Client: My target is bacterial sugar efflux transporter B, possibly just one domain of it: MVSFKHGDIFTFQLPNQKYIFGRILLDVKKQCIKPKLIDPNSPLSFYEGTILVEIYQALSENPTFTPSEILIPGFFLDPEPIKAGEWKIIDYQEVDPLQVEFPETLALVNGRQSFQRGEIILILPQKLDEDETYKIYPTITSPYALPKICLYQLGLTELLNPAQLKTMNLKRYDLRFSEHRSEIYQMLNENENQSYYQMSKRLGHDITRFY

My starting design is a 68-residue minibinder: KITHVMQDIDPNLGTVEFILLDSEGKKFSVIVPEKERKKTLKKLQKLLLKIDDMTDEEIKEAVKNLAN

This is the structural model for those sequences.
Amino acid sequence: MVSFKHGDIFTFQLPNQKYIFGRILLDVKKQCIKPKLIDPNSPLSFYEGTILVEIYQALSENPTFTPSEILIPGFFLDPEPIKAGEWKIIDYQEVDPLQVEFPETLALVNGRQSFQRGEIILILPQKLDEDETYKIYPTITSPYALPKICLYQLGLTELLNPAQLKTMNLKRYDLRFSEHRSEIYQMLNENENQSYYQMSKRLGHDITRFY
Amino acid sequence: KITHVMQDIDPNLGTVEFILLDSEGKKFSVIVPEKERKKTLKKLQKLLLKIDDMTDEEIKEAVKNLAN
């Protein structure tokens, strides 16, 4: 089993044989749960055994990392391919906790629809329309889906089959990629332009304690 | 007792995992076909109305039975 830590940069090949790169931002068990820094019923507890990663936009002919714009600014990932050595750790860049971002989703808390962003949980003040895209955004953590999601987000859709075109779009799982994001933030009386650090700190959370 | 319900979809397998988290951090889960997600969610919402009166072993069994 390959060990890994936040700041580690990893790579894997897409079906077009190009390398894509990501960075480990947070190990939920190691940094949040084992040190007893979160409540046992924190929303982060669902992600025990996953890592939060970000994925960079640039593709390369070789496994050498060059910094580029972020393609996916936070994705909870089952690290199995990294542990198995299938995806390679090839570099390191220290994580700035103030720049870490989390997926945004809707969950059920005691039967109520609730907005979730890292440690943040905010109950929606009213029911959403019955449209499936509003009700609950299920999460996705599958490492075997992530390469296909990357193809979708990069616009390389000729490499995806029709079923994957329907299921590998992050807008199904993450409000940050959804046309409904602004509506949700407006219901919550929150500003969608806040960084996770800004929003979470005002709500009583301090991500820096995990580092 | 049960405070949160999360859903995790695996589109490669065509499955959804329903994960229940209690106030002490204990997890109970079941995996069903994704096509049964809406039906299973309705059963789960009914289970949640009575779950505070159940033991952990009763909860585990009831959650597994959501797949039937």
């Amino acid at each position: 089993m390959v060990s890994f830590k936040h700041g580690d940069i990893f790579t894997f090949q897409l079906p077009n044989q190009k390398y894509i790169f990501g960075r480990i931002l947070l190990d939920v068990k190691k940094q949040c749960i084992k040190p007893k820094l979160i409540d046992p019923n924190s929303p982060l507890s669902f992600y025990e055994g996953t890592i939060l990663v970000e994925i960079y936009q640039a593709l390369s002919e070789n496994p050498t990392f060059t910094p580029s714009e972020i393609l996916i600014p936070g994705f909870f990932l089952d690290p199995e391919p990294i542990k198995a050595g299938e995806w390679k750790i090839i570099d390191y860049q220290e994580v700035d906790p103030l720049q870490v971002e989390f997926p945004e989703t809707l969950a059920l808390v005691n039967g109520r629809q609730s907005f979730q962003r890292g440690e943040i949980i905010l109950i929606l003040p009213q029911k959403l329309d019955e449209d499936e895209t509003y009700k609950i955004y299920p999460t996705i953590t599958s490492p075997y889906a992530l390469p296909k999601i990357c193809l979708y987000q990069l616009g390389l859709t000729e490499l995806l089959n029709p079923a994957q075109l329907k299921t590998m779009n992050l807008k199904r799982y993450d409000l940050r990629f959804s046309e409904h994001r602004s509506e949700i933030y407006q219901m919550l009386n929150e500003n969608e332009n806040q960084s996770y650090y800004q929003m979470s700190k005002r709500l009583g959370h301090d991500i820096t304690r995990f580092y | 007792k049960i405070t949160h319900v999360m859903q995790d979809i695996d589109p490669n397998l065509g499955t959804v995992e329903f994960i229940l988290l209690d106030s002490e951090g204990k997890k109970f889960s079941v995996i069903v076909p994704e096509k049964e997600r809406k039906k299973t969610l309705k059963k789960l919402q009914k289970l949640l109305l009575k779950i505070d009166d159940m033991t952990d072993e009763e909860i585990k069994e009831a959650v597994k039975n959501l797949a039937n």

What does the site look like?

Consultant: The binder's first strand pairs with the backbone of target L108 and T139. Binder H4, M6, I19 and L21 gather around target F46, while binder I9 and P11 cover a second patch that includes target P138, M168 and Y173. Every structure and outcome here is a computer prediction, not a measurement.

Client: The first step is Q7->L with G25->Y. Binder Q7 rests against target P138 and makes backbone hydrogen bonds to T139; binder G25, in the third strand, grazes target P40 and N41. Does the pair improve complementarity?

Consultant: No, predicted binding worsens, so the starting design remains the incumbent. L7 keeps the backbone bonds and adds target I136, while Y25 meets target P40 and hydrogen-bonds to S45. However, binder H4 loses target V109 and I121, which may outweigh those gains. Neither substitution can be blamed alone.

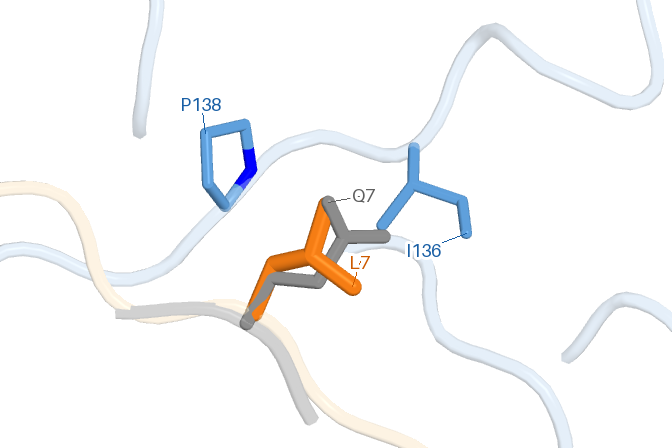
Q7->L beside target I136 and P138, with the old side chain gray, the new one orange and target residues blue. Dashes in these pictures mark polar contacts in a single prediction; only those that persist from model to model count as bonds in the text.

Client: Binder R37, in the first helix, forms a salt bridge with target E132. Does R37->Y weaken the interaction?

Consultant: Yes, it weakens the modelled interaction, and the incumbent stays. Y37 only brushes target I136, probably a poor exchange for a charge pair.

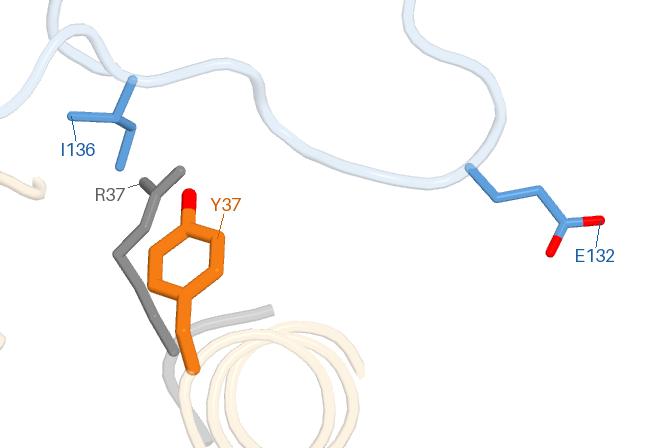
R37->Y with target E132 and I136.

Client: Binder M6, in the first strand, nestles against target F46, Y47 and T139. Assess whether M6->L damages binding.

Consultant: It does; predicted binding suffers, so M6 stays. L6 touches target Y137 in place of all three former partners. Leucine is also hydrophobic, but its shorter, branched shape seems to fit less well than flexible methionine.

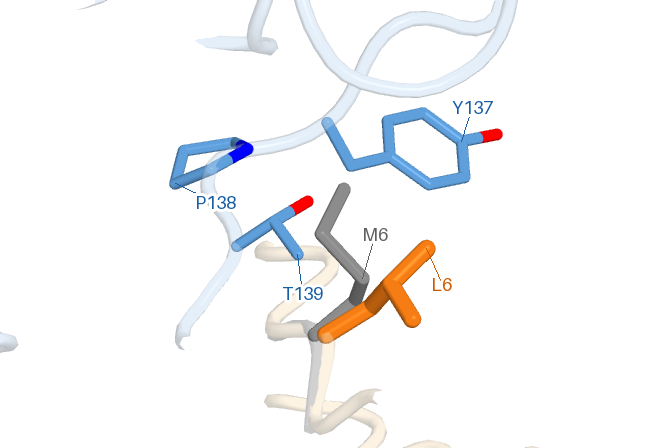
M6->L near target Y137, P138 and T139, with the old binder laid onto the new pose.

Client: Binder D8, in the first strand, hydrogen-bonds to target T139 and T141; binder K42, in the first helix, has no lasting target contact. What do you predict for D8->N with K42->E?

Consultant: Complex formation is predicted to be favoured, and both substitutions enter the incumbent. N8 still bonds to both threonines, though no longer to the T141 backbone, and E42 finds no steady partner. A neutral amide may be cheaper to bury than a carboxylate, but the charge reversal at position 42 could also contribute.

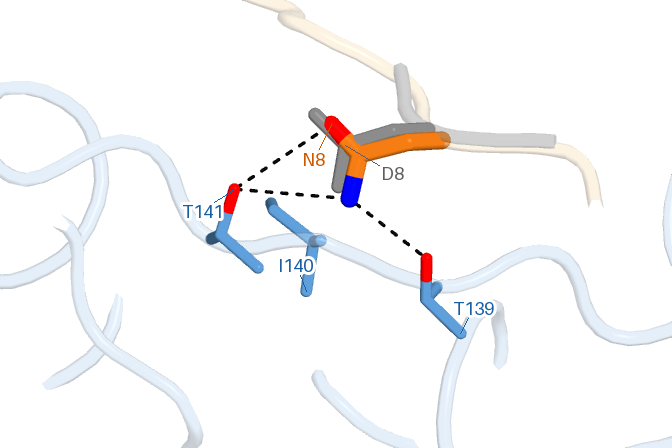
D8->N with target T139, I140 and T141.

Client: Binder T3, in the opening loop, shares a backbone hydrogen bond with target N110. Give a verdict on T3->L: tighter, looser or the same?

Consultant: Tighter, by prediction, so L3 is carried forward. It makes the same backbone bond, while binder N12 loses its hydrogen bond to target Y144. The contacts don't explain this gain.

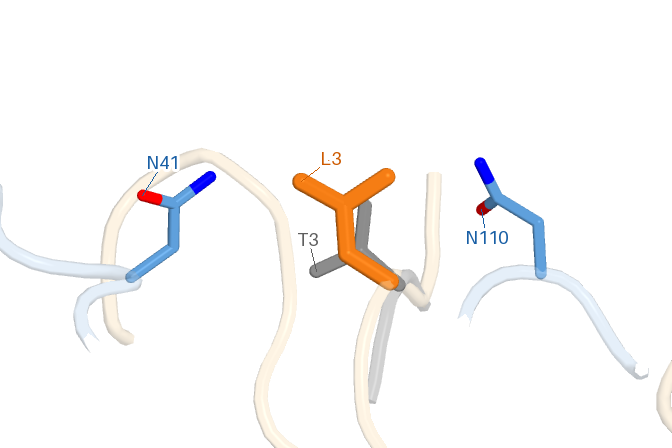
T3->L near target N41 and N110.

Client: Binder L3 holds that bond to target N110. In the binder's first helix, R37 now only skims target I136, and K46 has no steady partner. Do L3->T, R37->V and K46->E improve complementarity?

Consultant: No, computed binding worsens, and the incumbent holds. T3 keeps the backbone bond, and neither V37 nor E46 engages the target. Undoing the previous gain plausibly contributes, although the three effects can't be separated.

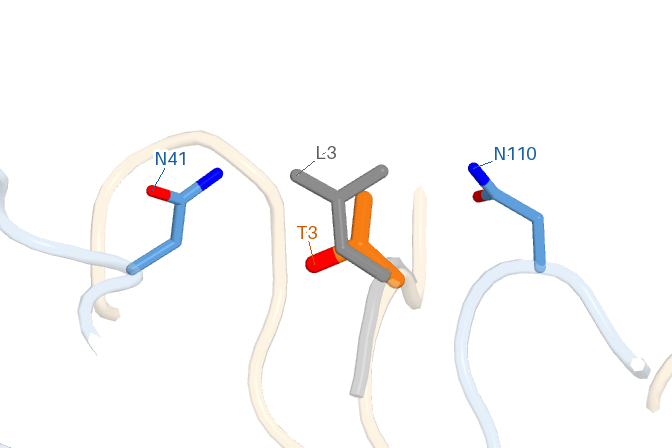
L3->T near target N41 and N110.

Client: In the incumbent, binder M6 lies against target F46, Y47 and A107. Does M6->F weaken the interaction?

Consultant: Yes, the predicted interaction is far weaker, so methionine remains. F6 touches target P43, F46 and Q116, leaving Y47 and A107, and binder H4 and L21 both lose target F46. The rigid ring appears to disrupt the cluster around it.

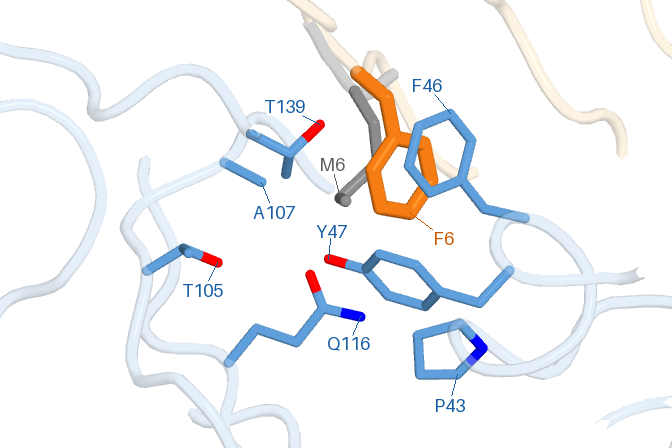
M6->F among target P43, F46, Y47, A107 and Q116.

Client: In the first strand, binder H4 hydrogen-bonds to the backbone of target N41 and touches F46 and V109, while binder I9 contacts target P138 and Y173 and pairs with T139. Binder Q45, in the first helix, grazes target L108. Assess whether H4->K, I9->M and Q45->L damage binding.

Consultant: They don't; predicted binding improves, and all three join the incumbent. K4 keeps target N41 and F46 and trades V109 for I121. M9 retains isoleucine's partners, and L45 lightly touches target L108 and G111. Elsewhere, binder P11 gains target T167, and binder N12 and S23 gain hydrogen bonds to target Y144 and N41, respectively. Flexible side chains may let the strand settle better, but no single substitution can take the credit.

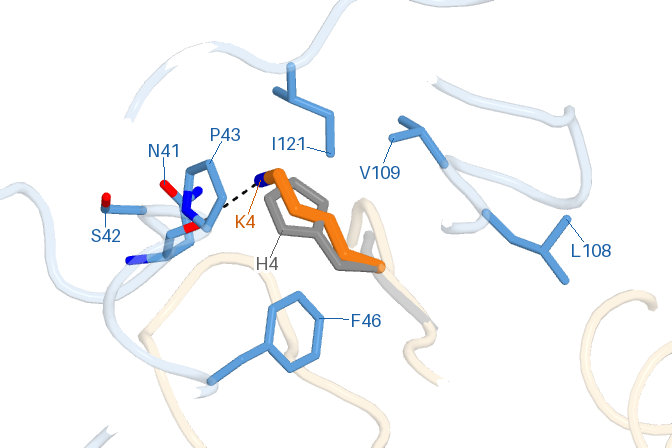
H4->K with target N41, F46, V109 and I121.

Client: Binder Q7 now holds the target through backbone bonds to T139. What do you predict for Q7->Y?

Consultant: Complex formation is predicted to be disfavoured, so Q7 stays. Y7 leans on target I136 and P138 and keeps the backbone pairing, but its other bond to T139 goes, as does binder M6's contact with that residue. As with leucine here, extra packing may come at the expense of the strand's fit.

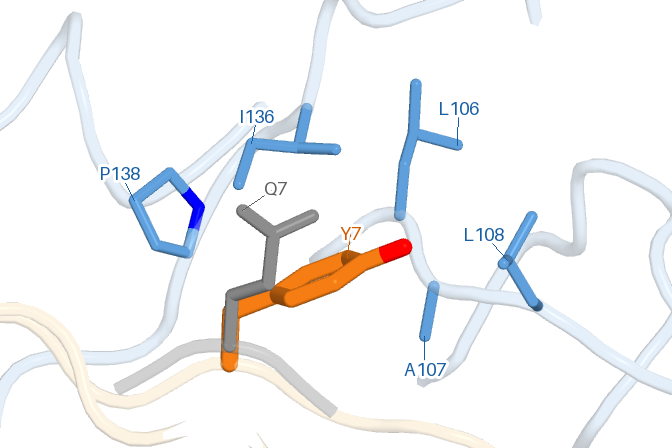
Q7->Y with target L108, I136 and P138.

Client: Binder V5, in the first strand, pairs with and rests on target L108. Binder N8 bonds to target T139 and T141, and binder L45 skims target L108 and G111. What is your verdict on V5->M, N8->W and L45->S?

Consultant: Much looser in the prediction, and none is kept. M5 and S45 preserve their predecessors' contacts. W8 presses against target Y47, T139 and T141 without hydrogen-bonding to either threonine. Losing that polar match is the likeliest cause, though it isn't isolated.

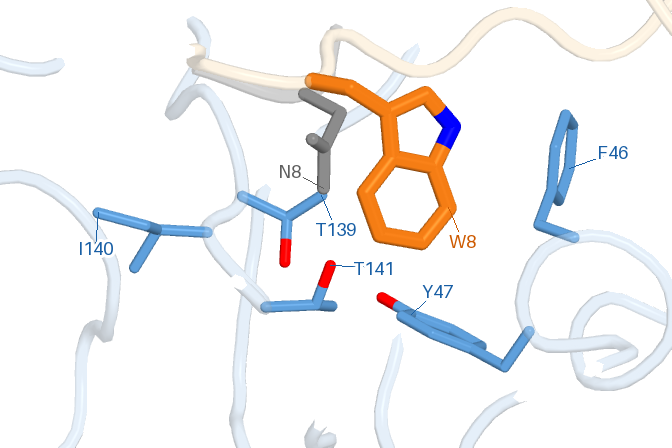
N8->W with target Y47, T139 and T141.

Client: Binder M6 now touches target F46, Y47 and T139. Binder K27, in the third strand, bonds to the backbone of target S45 and forms a salt bridge with E48, and binder R37 rests on target I136. Do M6->T, K27->H and R37->V improve complementarity?

Consultant: No, predicted binding worsens sharply, and the incumbent stands. T6 reaches only target F46, H27 keeps target S45 but loses the salt bridge, and V37 has no stable contact. The shorter side chains each give something up, and the losses may accumulate.

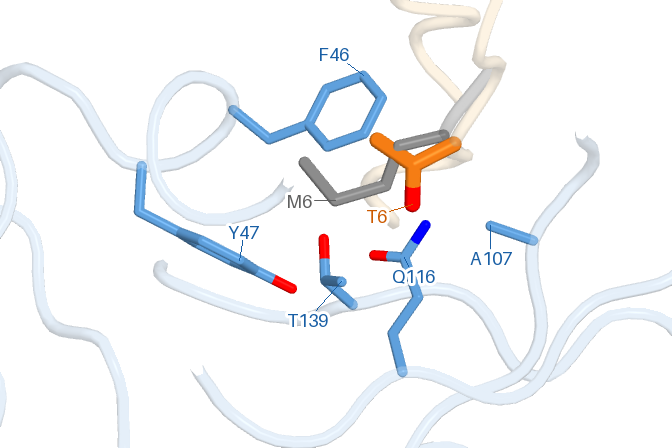
M6->T with target F46, Y47 and T139.

Client: Binder K4 bonds to the backbone of target N41 and lies along F46 and I121; binder N8 bonds to target T139 and T141. Does K4->L with N8->S weaken the interaction?

Consultant: Yes, it greatly weakens the modelled interaction, so both are dropped. L4 contacts target P43, F46 and I121, but its side chain cannot donate a hydrogen bond to N41. S8 hardly reaches the threonines. Lost polar contacts at either position could be responsible.

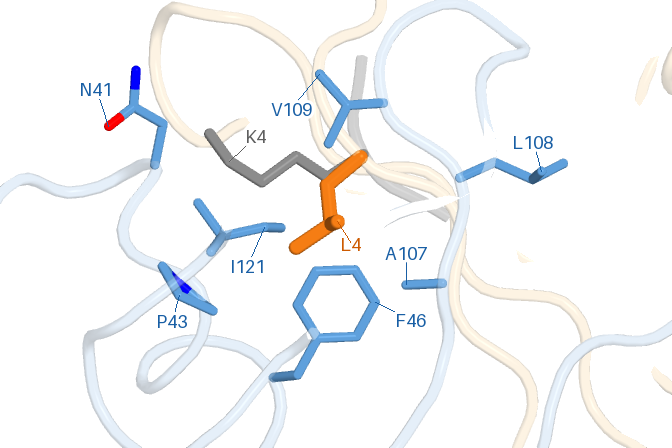
K4->L with target N41, P43, F46 and I121.

Client: Binder N12, in a loop, sits against target Y144 and bonds to its backbone. Assess whether N12->E damages binding.

Consultant: It doesn't; predicted binding is about the same, and the incumbent keeps N12. E12 touches target Y144, A145 and K148, forming a salt bridge with that lysine but giving up the backbone bond. The exchange seems roughly even.

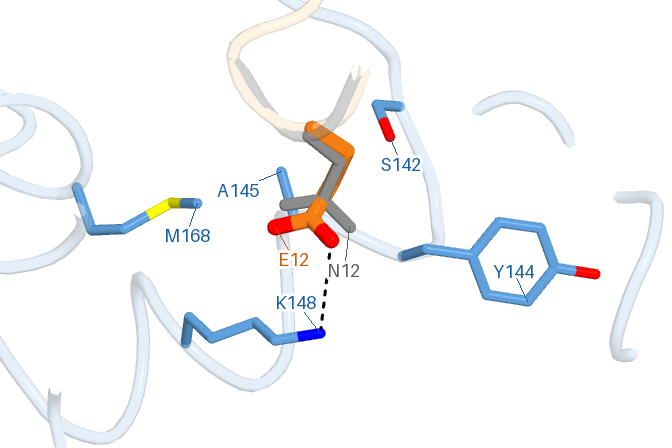
N12->E with target Y144, A145 and K148.

Client: Binder K4 still engages target N41, F46 and I121, while binder D10, at the end of the first strand, grazes target S142. What do you predict for K4->W with D10->H?

Consultant: Complex formation is predicted to be strongly disfavoured, so neither is kept. W4 spreads over target P43, F46, V109, Q116 and I121 but lacks the N41 bond, and H10 has no steady partner. Binder L21 and K27 also lose their packing against target S45. The bulky ring may displace its neighbours, although H10 could share the blame.

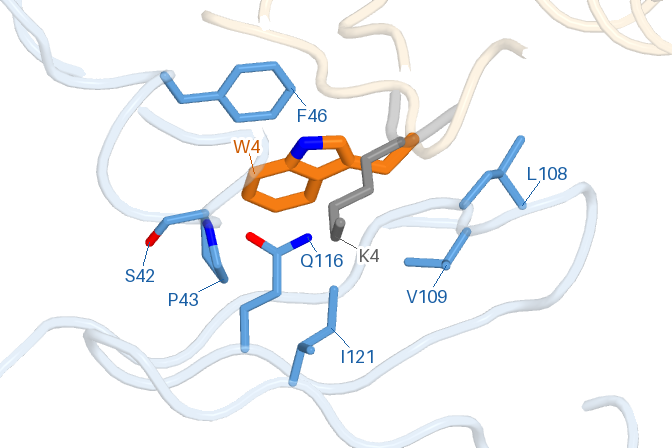
K4->W among target P43, F46, V109, Q116 and I121.

Client: Binder K4 has those same partners, binder M6 touches target F46, Y47 and T139, and binder N12 holds target Y144. Give a verdict on K4->H, M6->K and N12->E.

Consultant: Looser, as computed, leaving the incumbent in place. H4 keeps the bond to target N41, and E12 again pairs with target K148. K6 touches target F46 and A107 and hydrogen-bonds to Y47 and Q116. Since N12->E alone is about neutral, I suspect the charge at position 6 among aromatic rings, the return to histidine, or both.

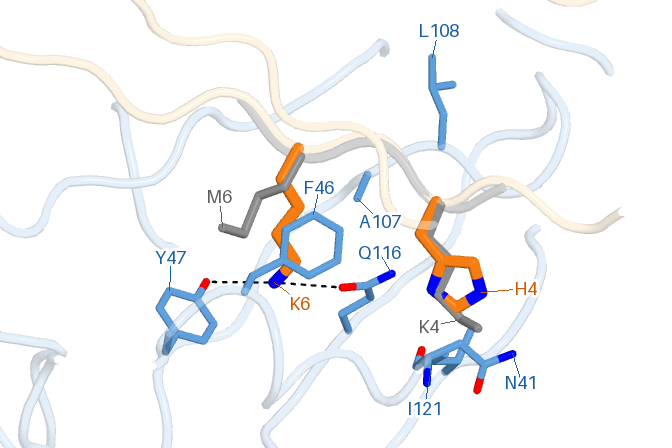
M6->K and K4->H with target N41, F46, Y47, A107 and Q116.

Client: Which design is best overall?

Consultant: The incumbent carrying T3->L, H4->K, D8->N, I9->M, K42->E and Q45->L. It is predicted to bind far better than the start, with a confidently modelled interface: KILKVMQNMDPNLGTVEFILLDSEGKKFSVIVPEKERKKTLEKLLKLLLKIDDMTDEEIKEAVKNLAN

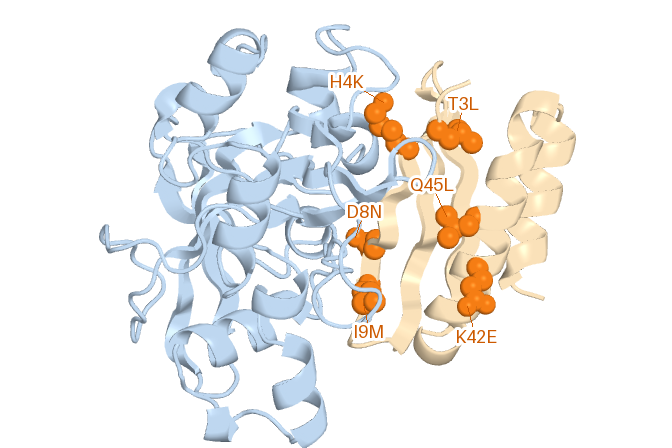
The whole final complex, with the target pale blue, the binder pale orange and side chains that differ from the start as orange spheres.

Client: What does this target want from a binder?

Consultant: The predictions favour a binder whose opening loop and first strand pair with the backbone of target N110, L108 and T139. Around target F46, they prefer flexible methionine at binder position 6, supported by binder I19 and L21. At binder position 4, the better designs have a side chain such as lysine that both packs and donates a hydrogen bond to target N41. At position 8, they have a compact polar group, asparagine in the best, reaching target T139 and T141.

Leucine is favoured at binder position 3 for unclear reasons. Hydrophobic binder M9 and P11 cover the patch around target P138 and M168, while binder K27, E34 and K38 pair with target E48, R172 and E132, respectively.

The predictions argue against branched or aromatic residues at binder position 6 and tyrosine at 7 or 37. With less certainty, because those substitutions come in groups, they discourage a charge at 6, leucine or tryptophan at 4, and serine or tryptophan at 8. Added packing tends not to help when it costs an existing hydrogen bond or unsettles the cluster around target F46.